Side-chain swaps in a minibinder against a HEPN domain-containing protein

Target, a HEPN domain-containing protein: MPDNKSKLGWCLKNEKRMKKISPNNALSKEHIEKAKHNLMAADYNAKGNFEDWAVSQSYYAMYHALLAILFKKGFESKNHECTISTVEFLVEIKQINLSKEDLSFIRTTEQMTSKDAKSLREEFQYGTKTKVNKILLTQLLQKSREIVEKIELMLSDM

Starting minibinder: MSKLEKEVKRYAKKASSLPEDKKEILEYAGKVFKNSSSSREYYFAKLALILAKMALKKLEKERKKQ

In silico complex, binder last:
């Protein structure tokens, strides 16, 4: 994969992927609220045995929090890879404070959501390790909340 | 041995300091990486390793405050 600075350049070459804007605190805050709504939905669906939806909603919660970072930094992104890679770049240049593990968690959750949603439902419903899957779901939800809260706090200090 | 399997083994040596739920998911990840499991199990195992790593790093930071 090209380095994150080069990836940002590729993203900005097409406004359908990403464009520079004036920093927008109002949209940043709106996306944090959307992140929180997705966390509530994820919790509800986990309790209702819709585990695949809960995983997806946990990812989208974190994704909206990443968009909130970008709106505050003056980027409008319409592309998932551009959103994540630009946040990774901002971490690399020390503009924002997320750990490498936080970023890996977000990308792994994205991959679970985008590439194999049908298999994810089958694993939760028919897998031989149902207890482990429920533990993982609970911890995924908890970590997703922690990441959204960390981002919200960080944005309030900017 | 894959990089992920090696990483699971390294963190497994520290597993006695982990909460039980973190121990269980780390053990699961070890079995998945060892057995060349399906792509869906791979992402579950990768997630489990990340969560265990985060938990250990948090515990190490707390011990250094003493």
């Amino acid at each position: 994969m090209p380095d994150n600075k080069s990836k940002l350049g590729w993203c900005l070459k097409n406004e359908k992927r990403m464009k520079k804007i004036s920093p927008n605190n109002a949209l940043s805050k709106e996306h944090i609220e959307k992140a929180k709504h997705n966390l509530m939905a994820a919790d509800y669906n986990a309790k209702g045995n819709f585990e695949d939806w809960a995983v997806s909603q946990s990812y989208y919660a974190m994704y909206h929090a990443l968009l909130a970072i970008l709106f505050k930094k003056g980027f409008e992104s319409k592309n998932h890879e551009c959103t994540i890679s630009t946040v990774e770049f901002l971490v690399e240049i020390k503009q924002i404070n997320l750990s490498k593990e936080d970023l890996s968690f977000i990308r792994t959750t994205e991959q679970m959501t985008s590439k194999d949603a049908k298999s994810l439902r089958e694993e939760f419903q028919y897998g031989t390790k149902t207890k482990v899957n429920k533990i993982l779901l609970t911890q995924l939800l908890q970590k997703s909340r922690e990441i959204v809260e960390k981002i919200e706090l960080m944005l309030s200090d900017m | 041995m894959s990089k992920l399997e090696k990483e699971v083994k390294r963190y497994a040596k520290k597993a006695s300091s982990l909460p039980e739920d973190k121990k269980e998911i780390l053990e699961y990840a070890g079995k998945v990486f060892k057995n060349s499991s399906s792509s869906r199990e791979y992402y579950f195992a990768k997630l489990a390793l990340i969560l265990a790593k985060m938990a250990l790093k948090k515990l190490e930071k707390e011990r250094k405050k003493q």

All structures and binding effects described here were computed, and only experiments could confirm them.

1. The model's output for I50W was impaired binding relative to the parent, meaning the best design so far, here the starting sequence. Ile50, in the binder's third helix, had rested against Ser104 and Phe105 of the target. The tryptophan mutant could not be placed on the target with confidence, so its contacts were unknown. The large indole ring may have needed more room than this site offered, and isoleucine was retained.

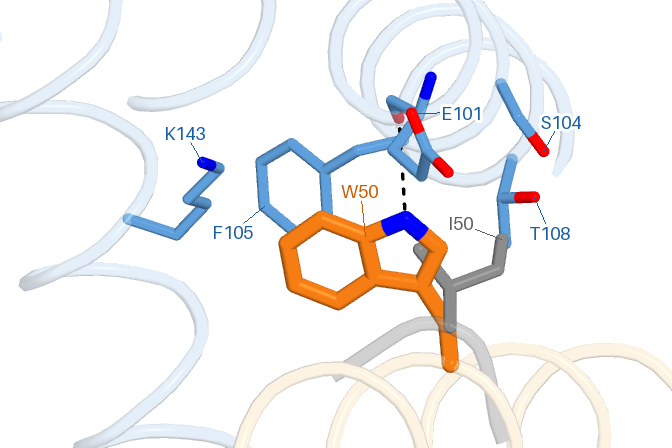
The I50W swap, with the old side chain in gray, the new one in orange and target residues, including Ser104, Phe105 and Thr108, in blue. Dashes in these pictures mark polar contacts in a single prediction; some don't hold up in repeat predictions, and the text doesn't count them.

2. Where E24R was made, the binder's predicted affinity was roughly preserved. Glu24, in the second helix, had formed a salt bridge with target Lys131. Arginine still touched that lysine but set one positive charge beside another, while binder Lys22 gained a hydrogen bond to target Gln139. Either the salt bridge contributed little, as is common for ion pairs open to water, or the new bond offset its loss. The parent remained unchanged.

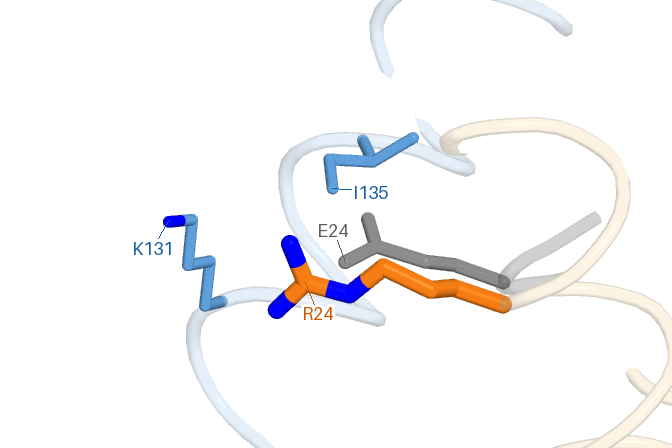
The E24R swap beside target Lys131 and Ile135.

3. Engineered into the parent, I25W left modelled binding about the same. Ile25 of the second helix had lain against target Ile135 and Leu136, whereas tryptophan met Leu136 and Gln139. Elsewhere, binder Phe44 reached target Asn133, binder Ala48 met target Leu136, and binder Lys46 hydrogen-bonded to target Gln111. In exchange, binder Asp21 and Lys22 lost their links to target Gln139, and binder Glu24 lost its salt bridge. Gains and losses apparently cancelled, and the swap was not kept.

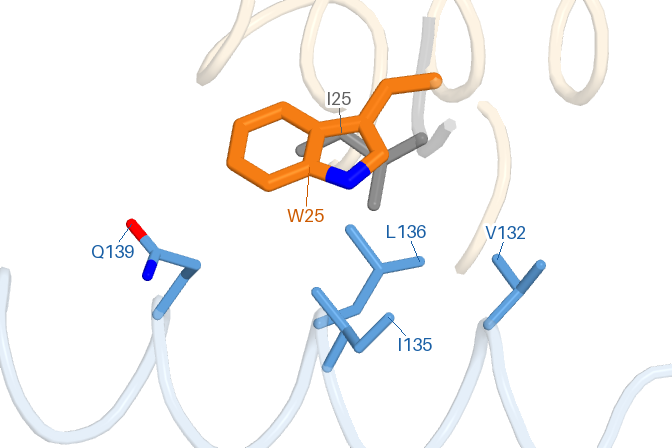
The I25W swap with target Val132, Ile135, Leu136 and Gln139.

4. Introducing M54F was predicted to leave binding essentially intact. Met54, in the third helix, had contacted target Glu101, Phe105 and Lys143, and phenylalanine kept these partners and added Asp102. Binder Lys46 gained a hydrogen bond to target Gln111, but binder Leu51 lost touch with target Phe105. The site seemed to accept either hydrophobic side chain with no net reward for a ring, so methionine stayed.

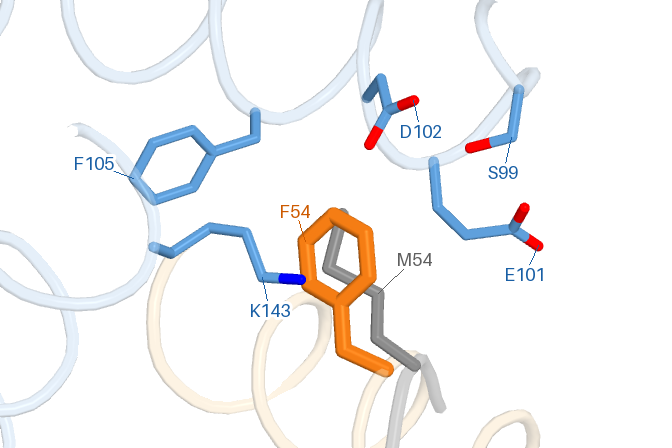
The M54F swap among target Glu101, Asp102, Phe105 and Lys143.

5. With A48V, computed binding went down. Ala48, in the third helix, had only grazed target Leu136, and the valine mutant gave no reliable arrangement of the complex to examine. Valine branches at its beta carbon, which adds bulk near the backbone and suits a helix less well than alanine does. Either property could have been responsible, and the swap was discarded.

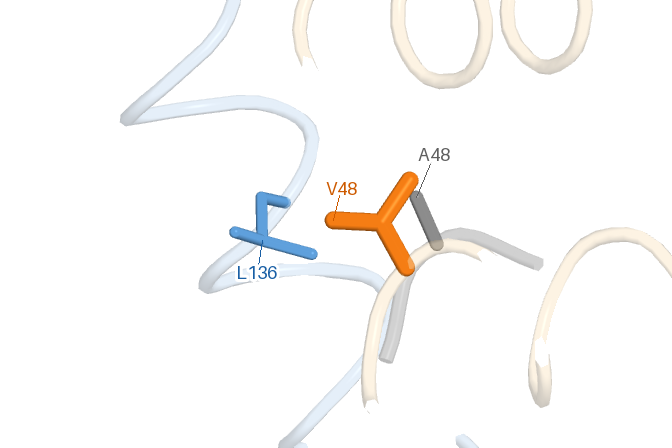
The A48V swap next to target Leu136.

6. Once Y43L was made, the predicted interaction with the target was strengthened. Tyr43, in the third helix, had leaned on target Gln111 and Met112. Leucine held both contacts and also reached Lys115. A compact aliphatic group probably fitted the methionine and the hydrocarbon stem of the lysine better than a rigid phenol did, and leucine's preference for helices may have helped. This mutant became the parent.

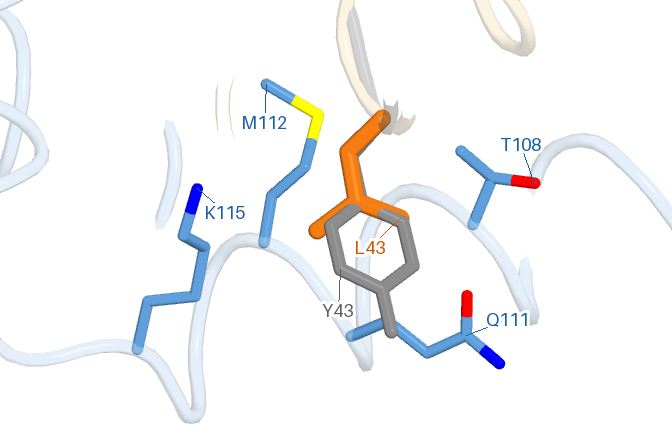
The Y43L swap with target Thr108, Gln111, Met112 and Lys115.

7. For L51I, the model returned improved binding. In the parent, Leu51 of the third helix touched target Phe105 and Lys143. Isoleucine kept Phe105 and exchanged Lys143 for Gln139, while binder Lys22 went from simple contact with Gln139 to a hydrogen bond. Since leucine and isoleucine are isomers of similar hydrophobicity, the benefit presumably came from shape and its effect on neighboring residues. The swap was carried forward.

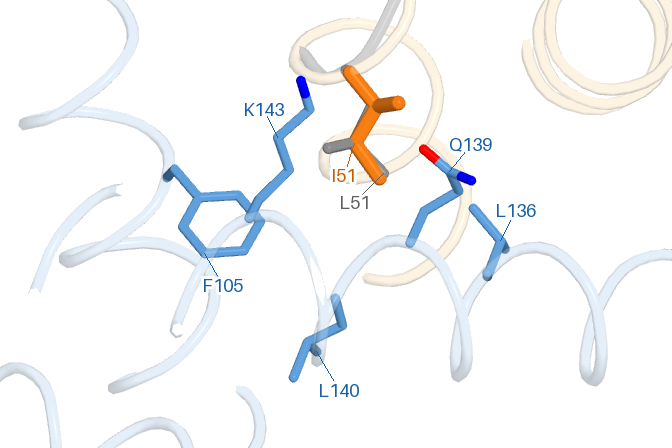
The L51I swap among target Phe105, Gln139, Leu140 and Lys143.

8. Where S39E was made, the expected affinity slipped. Ser39, in the third helix, had made only glancing contact with target Lys115, whereas glutamate lay against it and formed a salt bridge. However, binder Asp21 parted from target Ile135, binder Met54 parted from target Phe105, and binder Leu47 traded target Leu140 for Thr108. The new ion pair may have shifted the binder at the expense of more valuable nonpolar packing. Serine was retained.

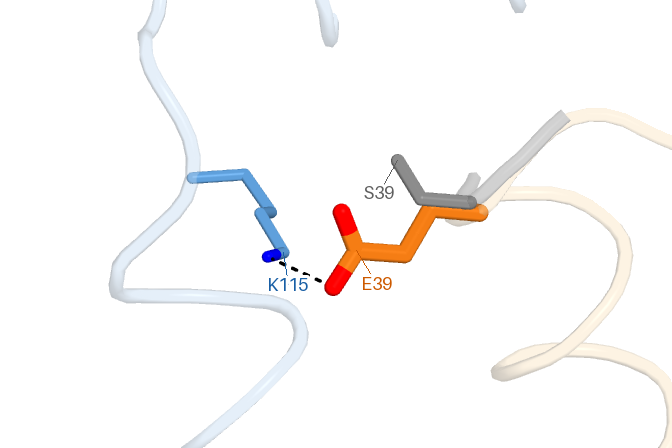
The S39E swap beside target Lys115.

9. Built into the parent, R40M tightened predicted binding. Arg40, in the third helix, had hydrogen-bonded to the target backbone at Met112 and Asp116 and had touched Lys115, Ser119, Leu120 and Glu123. Methionine gave up the hydrogen bonds, kept the other contacts and settled against Met112. Binder Lys22 also gained packing with target Gln139, as did binder Leu47 with target Thr108. This partly nonpolar patch may have preferred a flexible neutral chain to a charge that is costly to strip of water. The mutant became the new parent.

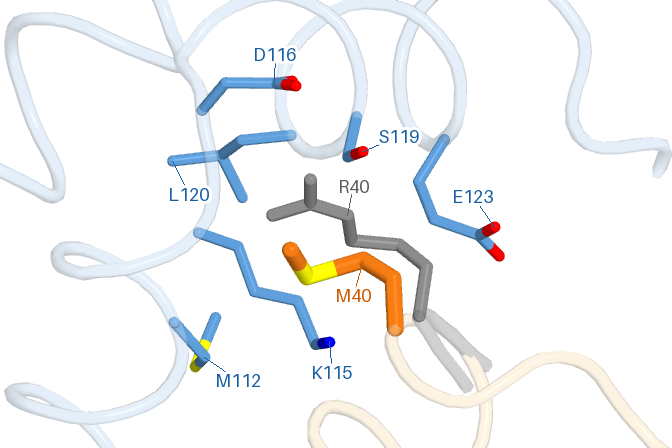
The R40M swap with target Met112, Lys115, Asp116, Ser119, Leu120 and Glu123.

10. Introducing E27A left computed binding much as it was. Neither glutamate nor alanine at this position in the second helix made lasting contact with the target. The carboxylate therefore appeared to play little part in recognition, and the swap was not adopted.

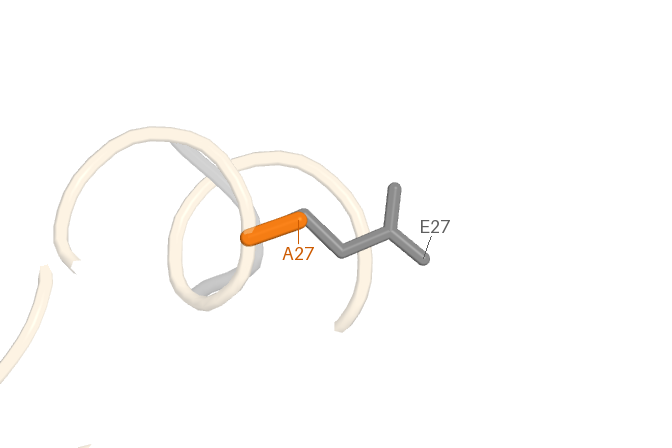
The E27A swap, with no target residue near enough to be drawn.

11. With Y28D, modelled binding fell. Tyr28, in the second helix, had covered target Lys129, Val132 and Leu136. Aspartate stayed in contact with Lys129 and Val132 and formed a salt bridge with the lysine, but no longer reached Leu136. A short charged group was probably a poor substitute for a broad ring over these largely nonpolar surfaces, even with an ion pair added. Tyrosine was kept.

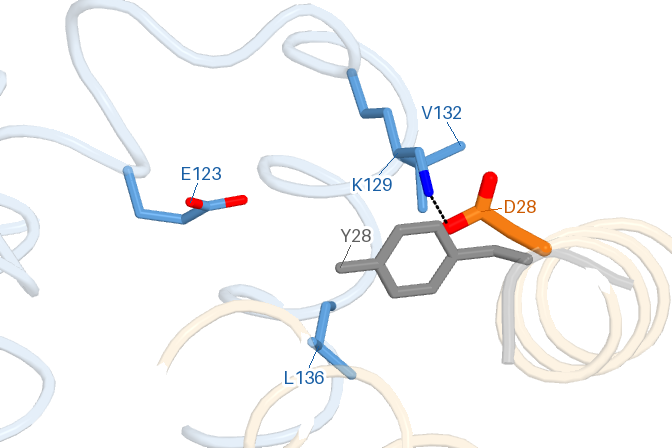
The Y28D swap near target Lys129, Val132 and Leu136.

12. Once A48T was made, the predicted interaction was severely undermined. Threonine pressed against target Leu136, which the alanine in the third helix had only brushed, and binder Leu47 reached Leu136 too. Meanwhile the binder's Lys22, Glu24 and Ile25 lost packing with the target's Gln139, Lys131 and Leu136, respectively. Added bulk may have wedged the second helix away from the target. Since nonpolar valine had also fared poorly, size or beta branching was a likelier shared cause than polarity. Alanine stayed.

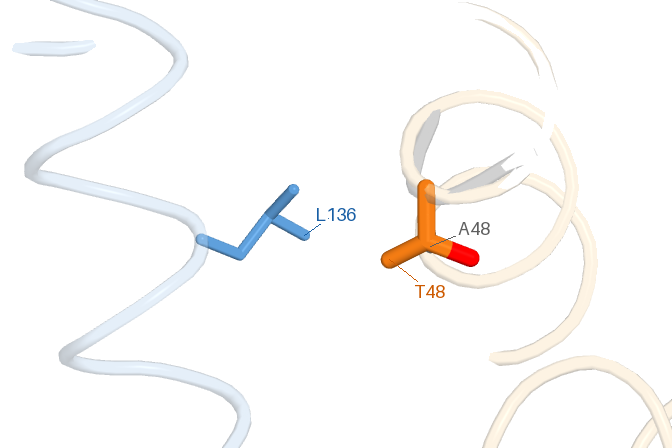
The A48T swap next to target Leu136.

13. The model's result for K22Y was improved binding. Like the lysine before it, tyrosine at this site in the second helix both touched target Gln139 and hydrogen-bonded to it. Farther away, binder Lys58 gained a salt bridge with target Glu146, and binder Glu41 met target Glu123. The binder's Tyr28, Phe44 and Lys57 lost packing with the target's Leu136, Asn133 and Glu101, respectively. These mixed changes did not clearly explain the gain, although a stiffer side chain may have made a steadier partner for the glutamine. The mutant became the parent.

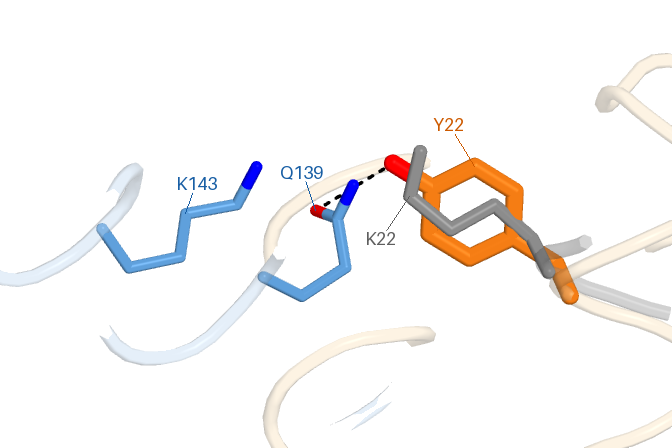
The K22Y swap with target Gln139 and Lys143.

14. Where F44M was made, computed affinity held about level. Phe44, in the third helix, had spanned target Met112, Leu120, Glu123, Phe124 and Leu136, and methionine let go of Met112 and Leu120. Binder Ser39 also lost a hydrogen bond to target Lys115, and binder Glu41 lost its packing with target Glu123. The contacts did not show why these losses cost so little; perhaps hydrophobic cover of Phe124 and Leu136 sufficed. Phenylalanine was retained.

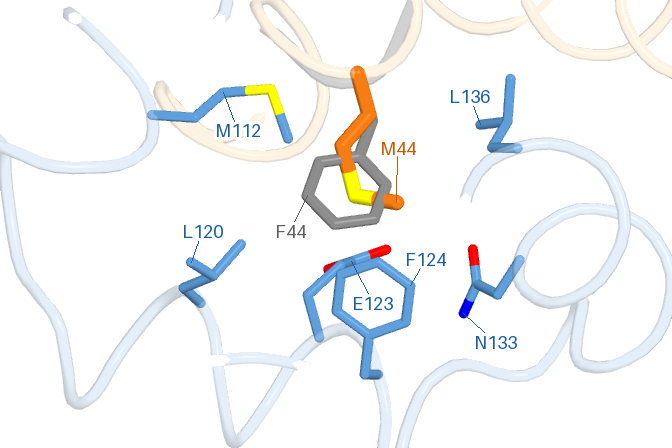
The F44M swap among target Met112, Leu120, Glu123, Phe124 and Leu136.

15. Engineered into the parent, K31E roughly preserved predicted binding. This position in the second helix had no persistent target partner with either charge. Binder Phe44 regained contact with target Asn133, while binder Glu41 ceased to rest on target Glu123. A charge reversal outside the contact surface seemed to matter little, and the parent stood.

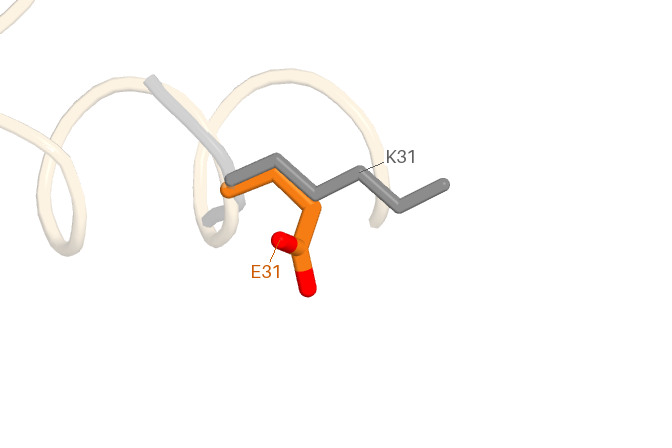
The K31E swap, with no target residue close enough to appear.

16. Introducing K14R made no appreciable difference to expected binding. The position lay in the binder's first helix, and neither lysine nor arginine engaged the target consistently. Exchanging one positive side chain for another there offered little to alter recognition, and the swap was not kept.

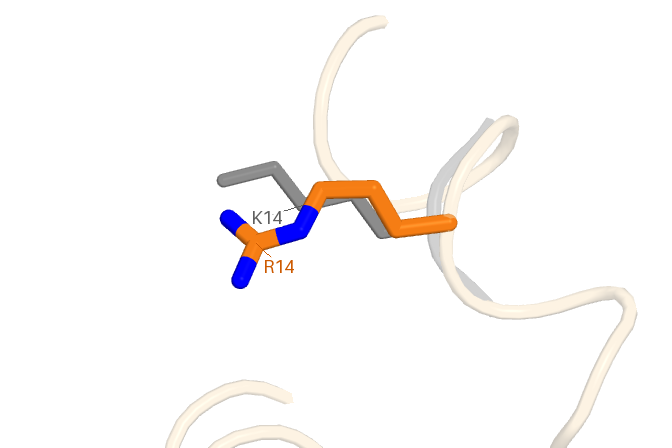
The K14R swap, with no target residue within drawing range.

The best design overall combined Y43L, L51I, R40M and K22Y. It was predicted to bind far better than the starting design, and its interface was modelled with confidence.

Final minibinder: MSKLEKEVKRYAKKASSLPEDYKEILEYAGKVFKNSSSSMEYLFAKLALIIAKMALKKLEKERKKQ

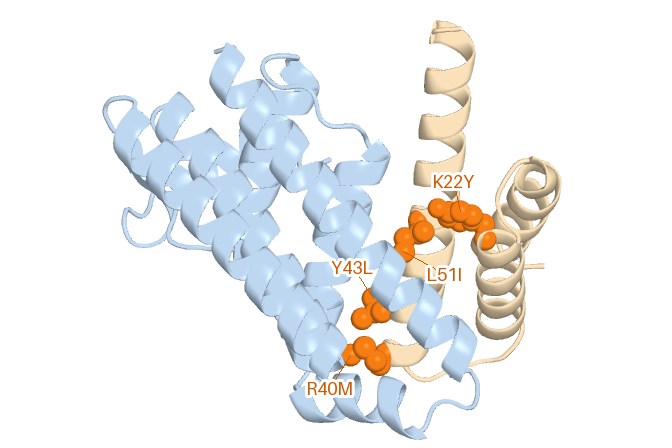
The whole final complex, with the target in pale blue, the binder in pale orange and the side chains that differ from the start as orange spheres.

Taken together, the predictions favored a hydrophobic face along the binder's third helix. Met40 and Leu43, both neutral and nonaromatic, suited the patch around target Met112 and Lys115. Binder position 44 accepted phenylalanine or methionine against target Phe124 and Leu136. Binder Leu47, Ile50, Ile51 and Met54 gathered around target Phe105, with isoleucine preferred to leucine at 51 and a ring tolerated at 54. On the second helix, the predictions favored tyrosine at 22, facing target Gln139, and at 28, facing target Lys129 and Val132, while either isoleucine or tryptophan served at 25.

They disfavored tryptophan at binder position 50 and the replacement of the small Ala48 by valine or, especially, threonine. Acidic residues at 28 and 39 were also best avoided, since each gained a salt bridge but lost packing and predicted affinity. Swaps at 14, 27 and 31, which had no regular target contact, made little difference. In these models, the target rewarded well-fitted, uncharged side chains more than added ion pairs.